The surface covered by the binder is formed mainly by two helices and an adjoining strand of the target, a bacterial plasmid stabilization protein. The binder is a 63-residue minibinder that lays its own two helices across this face, with its strands alongside.

Target sequence: MIPYSFHPEAEAELVGAALFYESRMVGLGRAFATEVERTVSLIREHPDAGSPAGLPHRQMRVHRFPYSVVYRRDQESLLILAVAHQRRHPGYWRRRV

Starting binder: MIKVYKHKVPKDSGENLEIVYIPDETFEKLRKHLLEILKKSGSASSEHLDKILDRFIEEELIV

Folding the sequences together gives this model.
């Protein structure tokens, strides 16, 4: 599968959201992390399957949770730019490099 | 045993800090899973994840 990395702020978003969900219900944060991991795996298998989010950026919905994984393809690798709550300002992550 | 964490959301959305509670056992299971995810990206060590977690942990509230 294509190699990938998280932008540091995307890492923080994943961790922060997972902690929040786990505080609401035992196991829910782990379920969130699992669904994000599944979303990243789908992106790695099908990099062009995500919805356009202002080229070169694409996004893919995280199943069951109001989040999307925002990413871009850099030649032979993927950069995960954000784990973005759907109610946040669209494109708030655009300055991430 | 119960650990207390502040949930921080990035300020660019205007969201507030929240205090959250997570039992020790479920926190450790979550931490291990997060580490596995981040290690697959090739960027994480346990120390790296701990630095990220420090943004969300309020040590003064650990019981």
């Amino acid at each position: 599968m294509i190699p990938y990395s998280f932008h540091p702020e995307a890492e923080a978003e994943l961790v922060g959201a997972a902690l929040f969900y786990e505080s609401r219900m035992v196991g829910l944060g782990r379920a969130f992390a699992t669904e994000v991991e599944r979303t990243v795996s789908l992106i790695r298998e099908h990099p062009d399957a995500g919805s356009p989010a202002g080229l070169p950026h694409r996004q893919m919905r995280v199943h069951r949770f109001p989040y999307s994984v925002v990413y871009r393809r850099d030649q032979e690798s993927l950069l995960i730019l954000a784990v973005a709550h759907q109610r946040r300002h669209p494109g708030y992550w655009r300055r991430r490099v | 045993m119960i650990k207390v964490y502040k949930h921080k959301v990035p300020k660019d959305s205007g969201e507030n800090l929240e205090i959250v509670y997570i039992p020790d056992e479920t926190f450790e299971k979550l931490r291990k899973h997060l580490l596995e995810i981040l290690k697959k990206s090739g960027s994480a060590s346990s120390e790296h994840l701990d630095k990220i977690l420090d943004r969300f942990i309020e040590e003064e509230l650990i019981v």

All structures and binding outcomes here are computed predictions, not measurements. Each round mutates the parent, meaning the best binder so far, and is compared with it.

Round 1 makes Ser41Ile+His48Arg+Arg55Asn, and predicted binding stays about level. Binder Ile41 hydrogen-bonds to target Tyr4 through the backbone and lies against Phe6, Glu37 and Val40. Binder Arg48 replaces a hydrogen bond to target Glu11 with a salt bridge, while Asn55 gives up the bridge to target Glu9. Gains and losses may cancel. The starting design remains the parent.

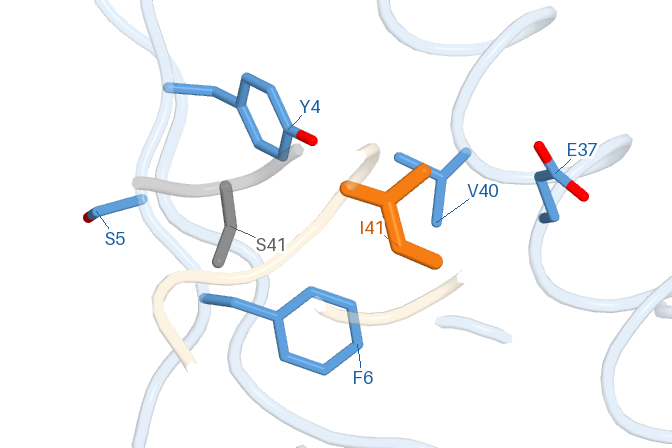
Ser41Ile, with the old side chain gray, the new one orange, and target Tyr4, Ser5, Phe6, Glu37 and Val40 blue. Here and below, any dashes link polar atoms that lie close in one sampled model; a bond that most other predictions lack is treated as absent in the text.

In round 2, Leu38Glu+Lys40Leu+Leu53Ala is predicted to diminish binding sharply. The variant cannot be placed reliably, so only the parent's contacts offer clues. There, binder Leu38 meets target Phe6 and Glu11, Lys40 pairs with target Glu37, and Leu53 covers target Val15 and Leu19. Disturbing both leucines and a salt bridge together is probably too costly.

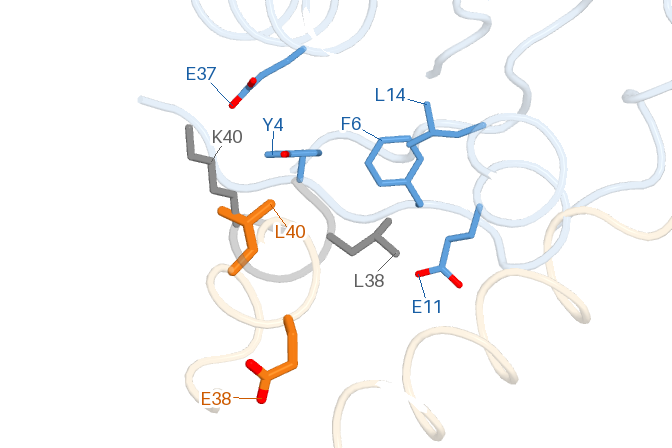
Leu38Glu and Lys40Leu overlaid on the parent's pose, near target Tyr4, Phe6, Glu11 and Glu37.

Round 3 tries Tyr21Asn+Leu30Glu, which greatly diminishes predicted binding and leaves the docking uncertain. In the parent, Tyr21 only grazes target Ser23, but Leu30 in the first helix nestles among target Ala18, Leu19, Glu22, Gly29 and Arg30. A carboxylate there would have to shed water beside another acid, making Leu30Glu the likelier cause.

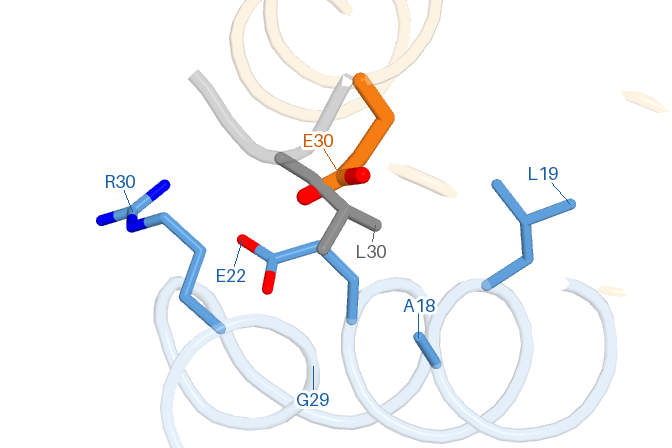
Leu30Glu overlaid on the parent's pose, among target Ala18, Leu19, Glu22, Gly29 and Arg30.

With His33Arg+Ile37Gln+Ser41Asn in round 4, modelled binding is severely diminished, and no dependable complex emerges. These positions line one side of the binder's first helix, where His33 hydrogen-bonds to target Glu37, Ile37 touches target Phe6, Ala33 and Glu37, and Ser41 meets the target strand. A polar amide may suit the isoleucine's site poorly, though the effects cannot be separated.

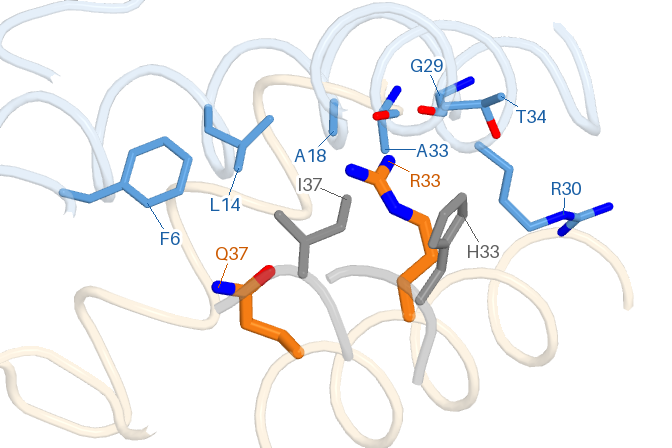
Ile37Gln and His33Arg overlaid on the parent's pose, with target Phe6, Leu14, Arg30, Ala33 and Thr34.

Round 5, Lys29Glu+Leu53Glu, is predicted to diminish binding. Binder Glu29 turns a like-charge encounter with target Arg30 into a salt bridge, which ought to help. However, binder Glu53 loses the leucine's hold on target Val15 and Leu19, and neighbours in the binder's second helix also shed contacts. The lost nonpolar packing seems to outweigh the new charge pair.

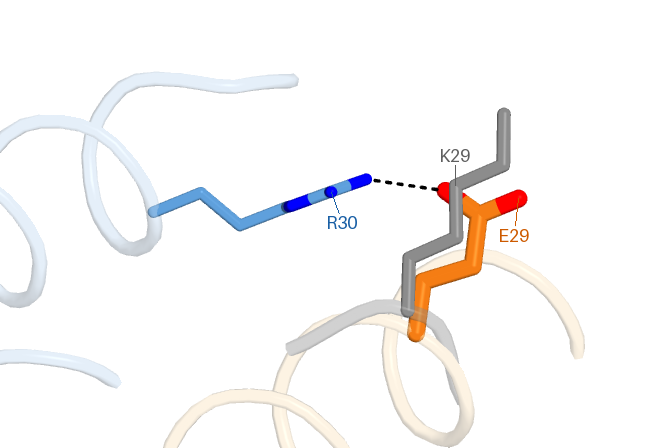
Lys29Glu beside target Arg30.

Glu15Arg+Leu34His follows in round 6 and strongly diminishes computed binding, leaving no trustworthy pose. The parent's Glu15 sits in a loop without lasting target contact, whereas its Leu34 rests on target Leu14, Val15 and Ala18. Histidine's polar ring probably fits badly among side chains that offer no hydrogen-bond partner.

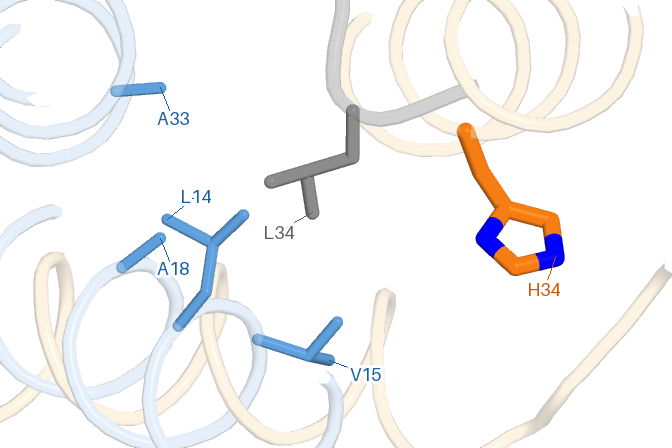
Leu34His overlaid on the parent's pose, facing target Leu14, Val15, Ala18 and Ala33.

Round 7 introduces Ser13Glu+Ile22Glu+Leu30Asp, and predicted binding is heavily diminished. The binder's placement is again unresolved. In the parent, Ser13 makes no regular contact and Ile22 leans on target Ser23. As in round 3, an acid replaces binder Leu30 near target Glu22, suggesting that this site resists negative charge, although the other new acids may contribute.

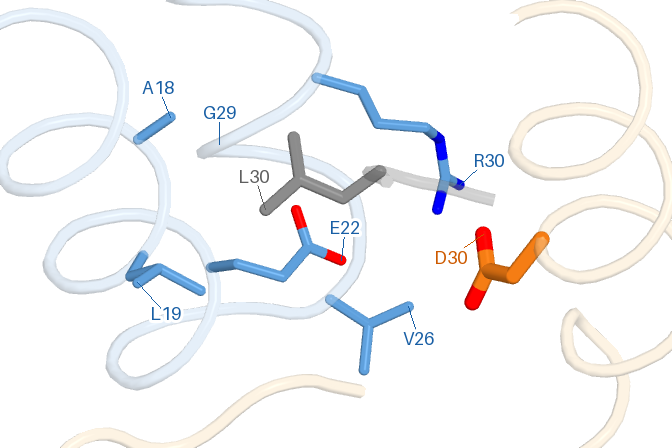
Leu30Asp overlaid on the parent's pose, with target Ala18, Leu19, Glu22, Val26 and Arg30.

In round 8, His7Glu+His33Leu leaves predicted binding essentially unchanged. Binder position 7 loses touch with target Phe20. Binder Leu33 cannot make the histidine's hydrogen bond to target Glu37, but lies against target Arg30 and Ala33. Neither histidine appears indispensable, and the starting design is still the parent.

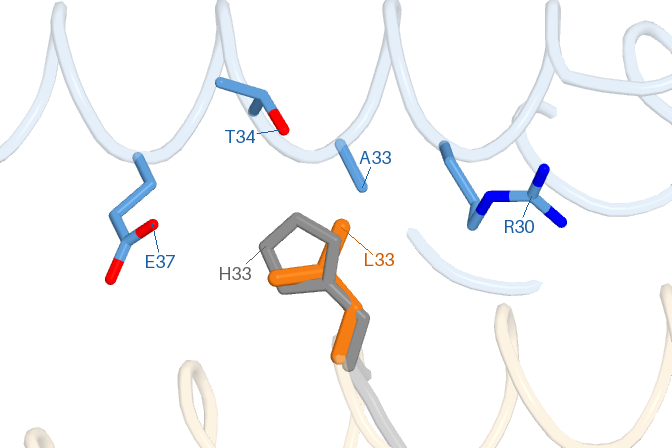
His33Leu with target Arg30, Ala33, Thr34 and Glu37.

Round 9 makes Lys11Tyr+Leu17Tyr+Thr26Gln, which is predicted to boost binding. Binder Tyr11 reaches from a loop to target Phe20, where lysine had no stable contact. Binder Tyr17 stays off the target, and Gln26 keeps the contact with target Val26 but not Glu22. The pairing of aromatic rings is a plausible source of the gain, though it is not tested alone. All three mutations pass into the new parent.

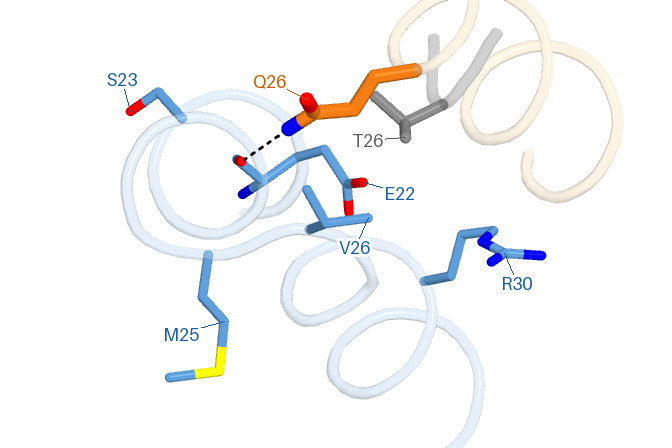
Thr26Gln near target Glu22, Ser23, Met25, Val26 and Arg30.

Tyr11Leu+Ile22Asn+Ile37Leu, in round 10, diminishes modelled binding by a wide margin. Binder Leu11 lets go of target Phe20, and Asn22 loses the isoleucine's contacts with target Leu19, Glu22 and Ser23. The salt bridge from binder Glu18 to target Arg24 also disappears. Binder Leu37 adds contacts with target Phe6 and Leu14, apparently too little to offset the loosened loop and strand.

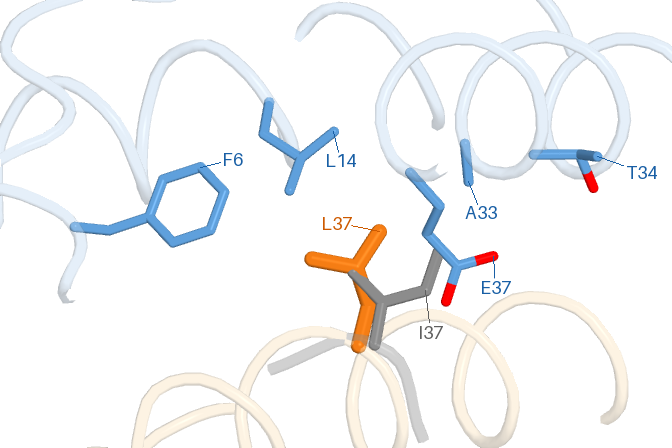
Ile37Leu among target Phe6, Leu14, Ala33, Thr34 and Glu37.

Round 11 tests His7Tyr+Ile22Arg+Phe27Arg, and binding is predicted to diminish drastically. No reliable arrangement is found. The parent's Ile22 and Phe27 both cover target Leu19, which its His7 just brushes. Surrounding that leucine with charged arginines is a likely explanation, and the tyrosine's own effect is unknown.

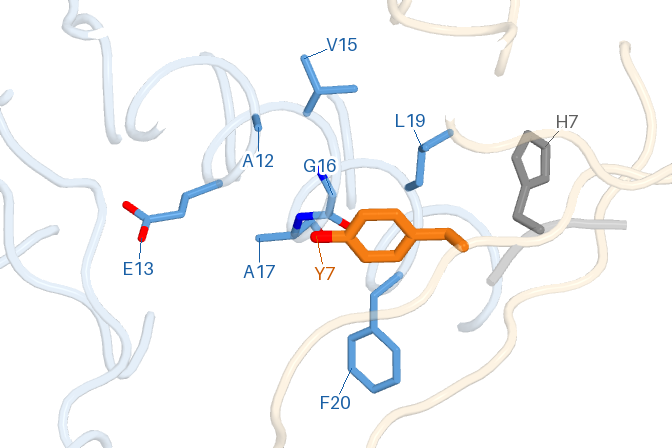
His7Tyr overlaid on the parent's pose, near target Val15, Gly16, Leu19 and Phe20.

For round 12, Gly14Asp+Phe56Ser diminishes predicted binding. Binder position 14 gives up only a faint contact with target Arg88. Binder Phe56, in the second helix, spreads over target Ala12, Val15, Gly16 and Leu19, while serine scarcely reaches Leu19. The target's small alanine and glycine leave a shallow hollow that a broad ring presumably fills better.

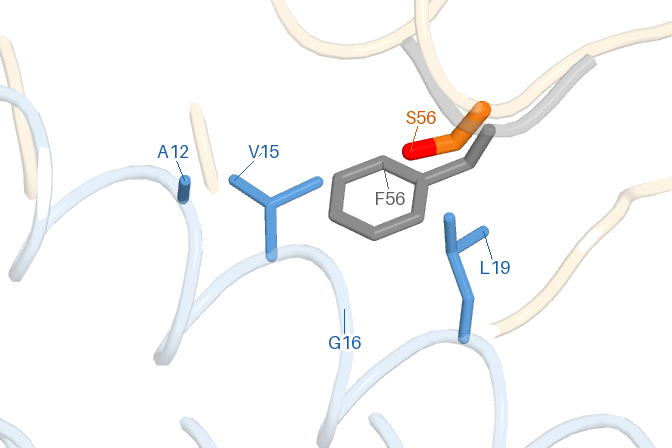
Phe56Ser opposite target Ala12, Val15, Gly16 and Leu19.

Round 13 brings Val9Trp+Glu15Trp, with little change in computed binding. Binder position 9 moves from target Leu19 and Phe20 to Arg88, and binder Trp15 finds no steady partner. Binder Val4 and Lys6 take over target Leu19 and Phe20 respectively, which may compensate. The round 9 design remains the parent.

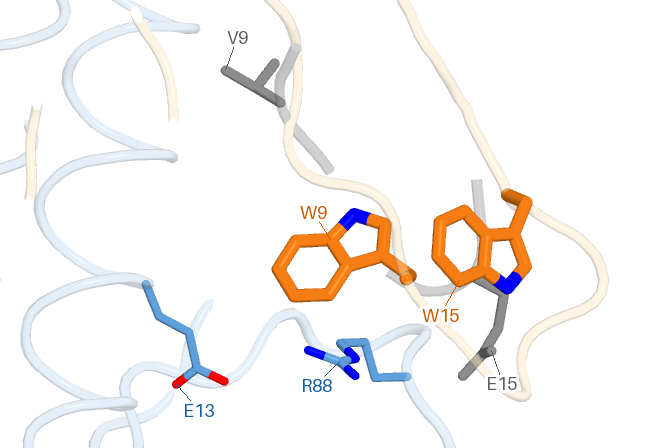
Val9Trp and Glu15Trp with target Glu13 and Arg88, the parent overlaid on the variant's pose.

In round 14, His7Leu+Ile62Glu is predicted to boost binding greatly. Direct contacts do not explain this: binder Leu7 skims target Leu19 just as histidine did, and binder position 62 stays off the interface. Elsewhere, binder Gln26 gains a hydrogen bond to target Glu22 and His33 gains one to the backbone of target Arg30, while Leu34 loses target Ala18. The mutations, both in strands, might act by settling the binder's fold. Both are carried forward.

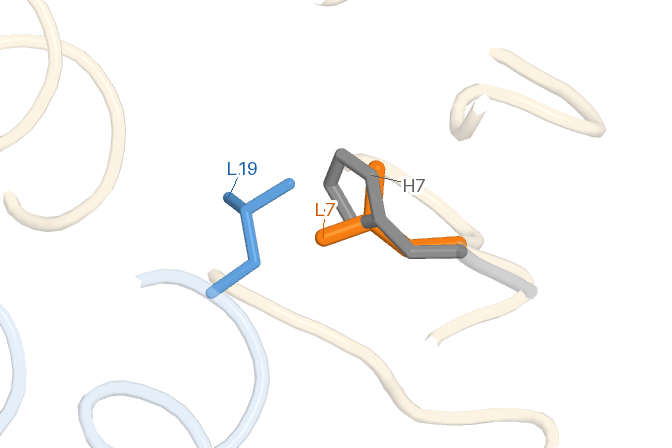
His7Leu beside target Leu19.

Round 15 applies Val9Ala+Phe56Arg to this new parent and steeply diminishes predicted binding. Binder Ala9 loses the valine's contacts with target Leu19 and Phe20. Binder Arg56 merely grazes target Ala12 and Gly16, where phenylalanine covered Val15, Gly16 and Leu19. Both mutations withdraw nonpolar surface from the same target helix, and new contacts nearby do not seem to make up for it.

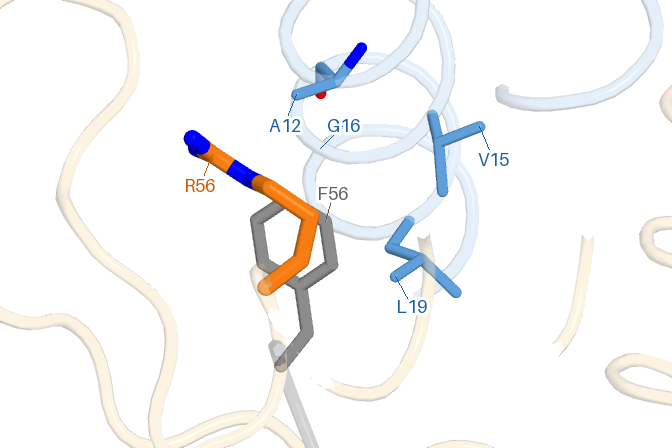
Phe56Arg with target Ala12, Val15, Gly16 and Leu19.

With Asp12Lys+Leu30Lys+Leu34Phe in round 16, expected binding is greatly diminished. Binder Lys12 still touches target His85 but loses the backbone hydrogen bond. Binder Lys30 trades the leucine's broad packing for a salt bridge to target Glu22, and Phe34 shifts from target Leu14 toward Ala18 and Leu19. Together with rounds 3 and 7, this suggests that neither charge can replace binder Leu30.

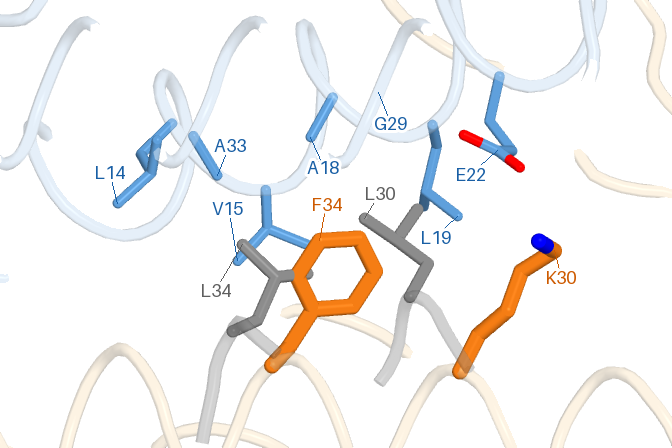
Leu30Lys and Leu34Phe with target Leu14, Val15, Ala18, Leu19 and Glu22.

Round 17, Tyr11Ile+Ile22His, is predicted to diminish binding severely. Binder Ile11 still meets target Phe20, but His22 loses target Glu22 and Ser23, and binder Val9 slips off target Leu19 and Phe20. Binder Ile22 may help seat the strands, although the missing aromatic ring at position 11 could matter too.

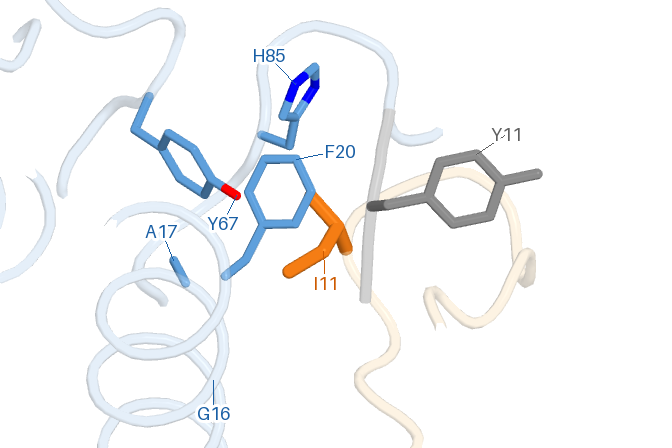
Tyr11Ile near target Gly16, Phe20, Tyr67 and His85, the parent overlaid on the variant's pose.

Arg55Lys+Phe56Pro, in round 18, sharply diminishes modelled binding. Neither new residue holds the target, so the salt bridge to target Glu9 and the ring's cover of Val15, Gly16 and Leu19 both go. Proline lacks a backbone amide hydrogen and may also distort the binder's second helix. Since round 1 tolerates losing the same bridge, Phe56Pro is the stronger suspect.

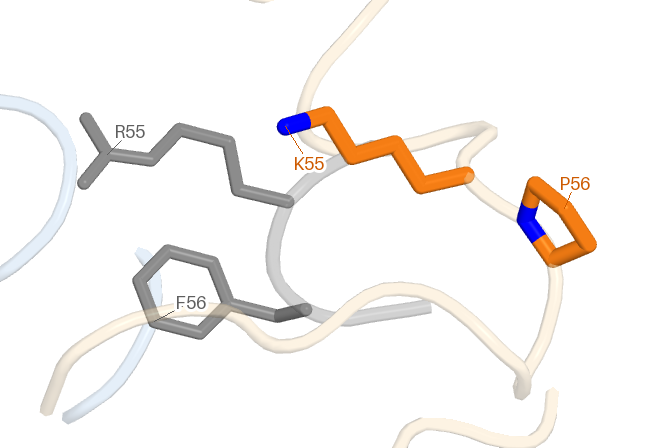
Phe56Pro and Arg55Lys, with the parent overlaid on the variant's pose and no target residue near enough to draw.

Round 19 makes Asp12Glu+Ile52Met+Phe56Leu, which diminishes predicted binding. Binder Glu12 lacks the backbone hydrogen bond to target His85, and Met52 keeps target Ala12 and Val15 but loses Glu11. Binder Leu56 only brushes target Val15 and Leu19, hinting that this position needs size and a flat shape as well as hydrophobicity. The parent is retained.

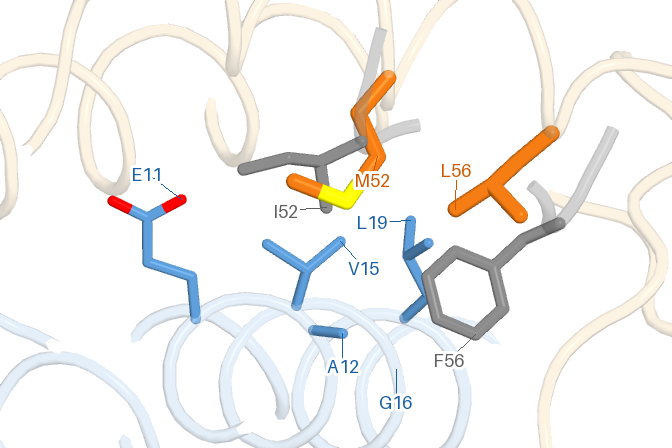
Ile52Met and Phe56Leu along target Glu11, Ala12, Val15, Gly16 and Leu19.

The best design overall comes from round 14. It carries His7Leu+Lys11Tyr+Leu17Tyr+Thr26Gln+Ile62Glu and is predicted to bind far better than the start, with a confidently modelled interface.

Final binder: MIKVYKLKVPYDSGENYEIVYIPDEQFEKLRKHLLEILKKSGSASSEHLDKILDRFIEEELEV

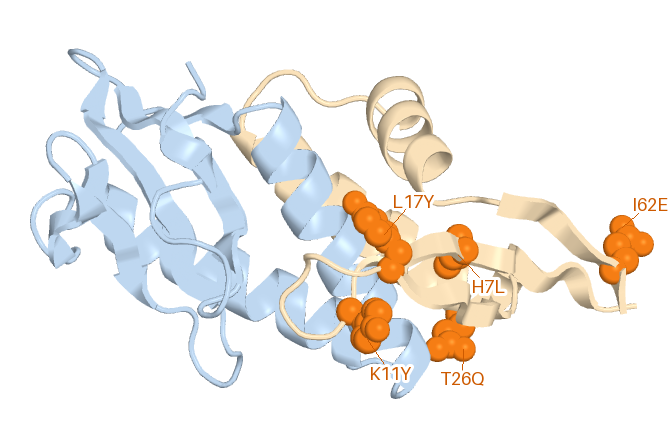
The whole final complex, with the target pale blue, the binder pale orange, and side chains that differ from the start as orange spheres.

The predictions favor a binder that keeps nonpolar cover over the target helix running through Leu14, Val15, Gly16, Ala18, Leu19 and Phe20. On the binder, that means leucines at 30, 34 and 53 and a broad aromatic ring at 56, supported by Val9, Phe27 and Ile52. Aliphatic side chains at binder 22, 37 and 38 extend the cover toward target Ser23, Ala33 and Phe6 respectively. Because mutations always come in groups, these individual preferences are inferences.

Around that core, the favored design places Tyr11 on target Phe20, hydrogen-bonds Gln26 to target Glu22, and links Asp12 to target His85 through the backbone. It also has Leu7 and Glu62, whose joint benefit appears indirect. Binder positions 33, 41, 48 and 55 accept some substitutions with little predicted effect. The changes to avoid are charged or polar side chains in the nonpolar core or at binder position 22, a smaller residue or proline at binder position 56, and new salt bridges bought at the cost of hydrophobic packing.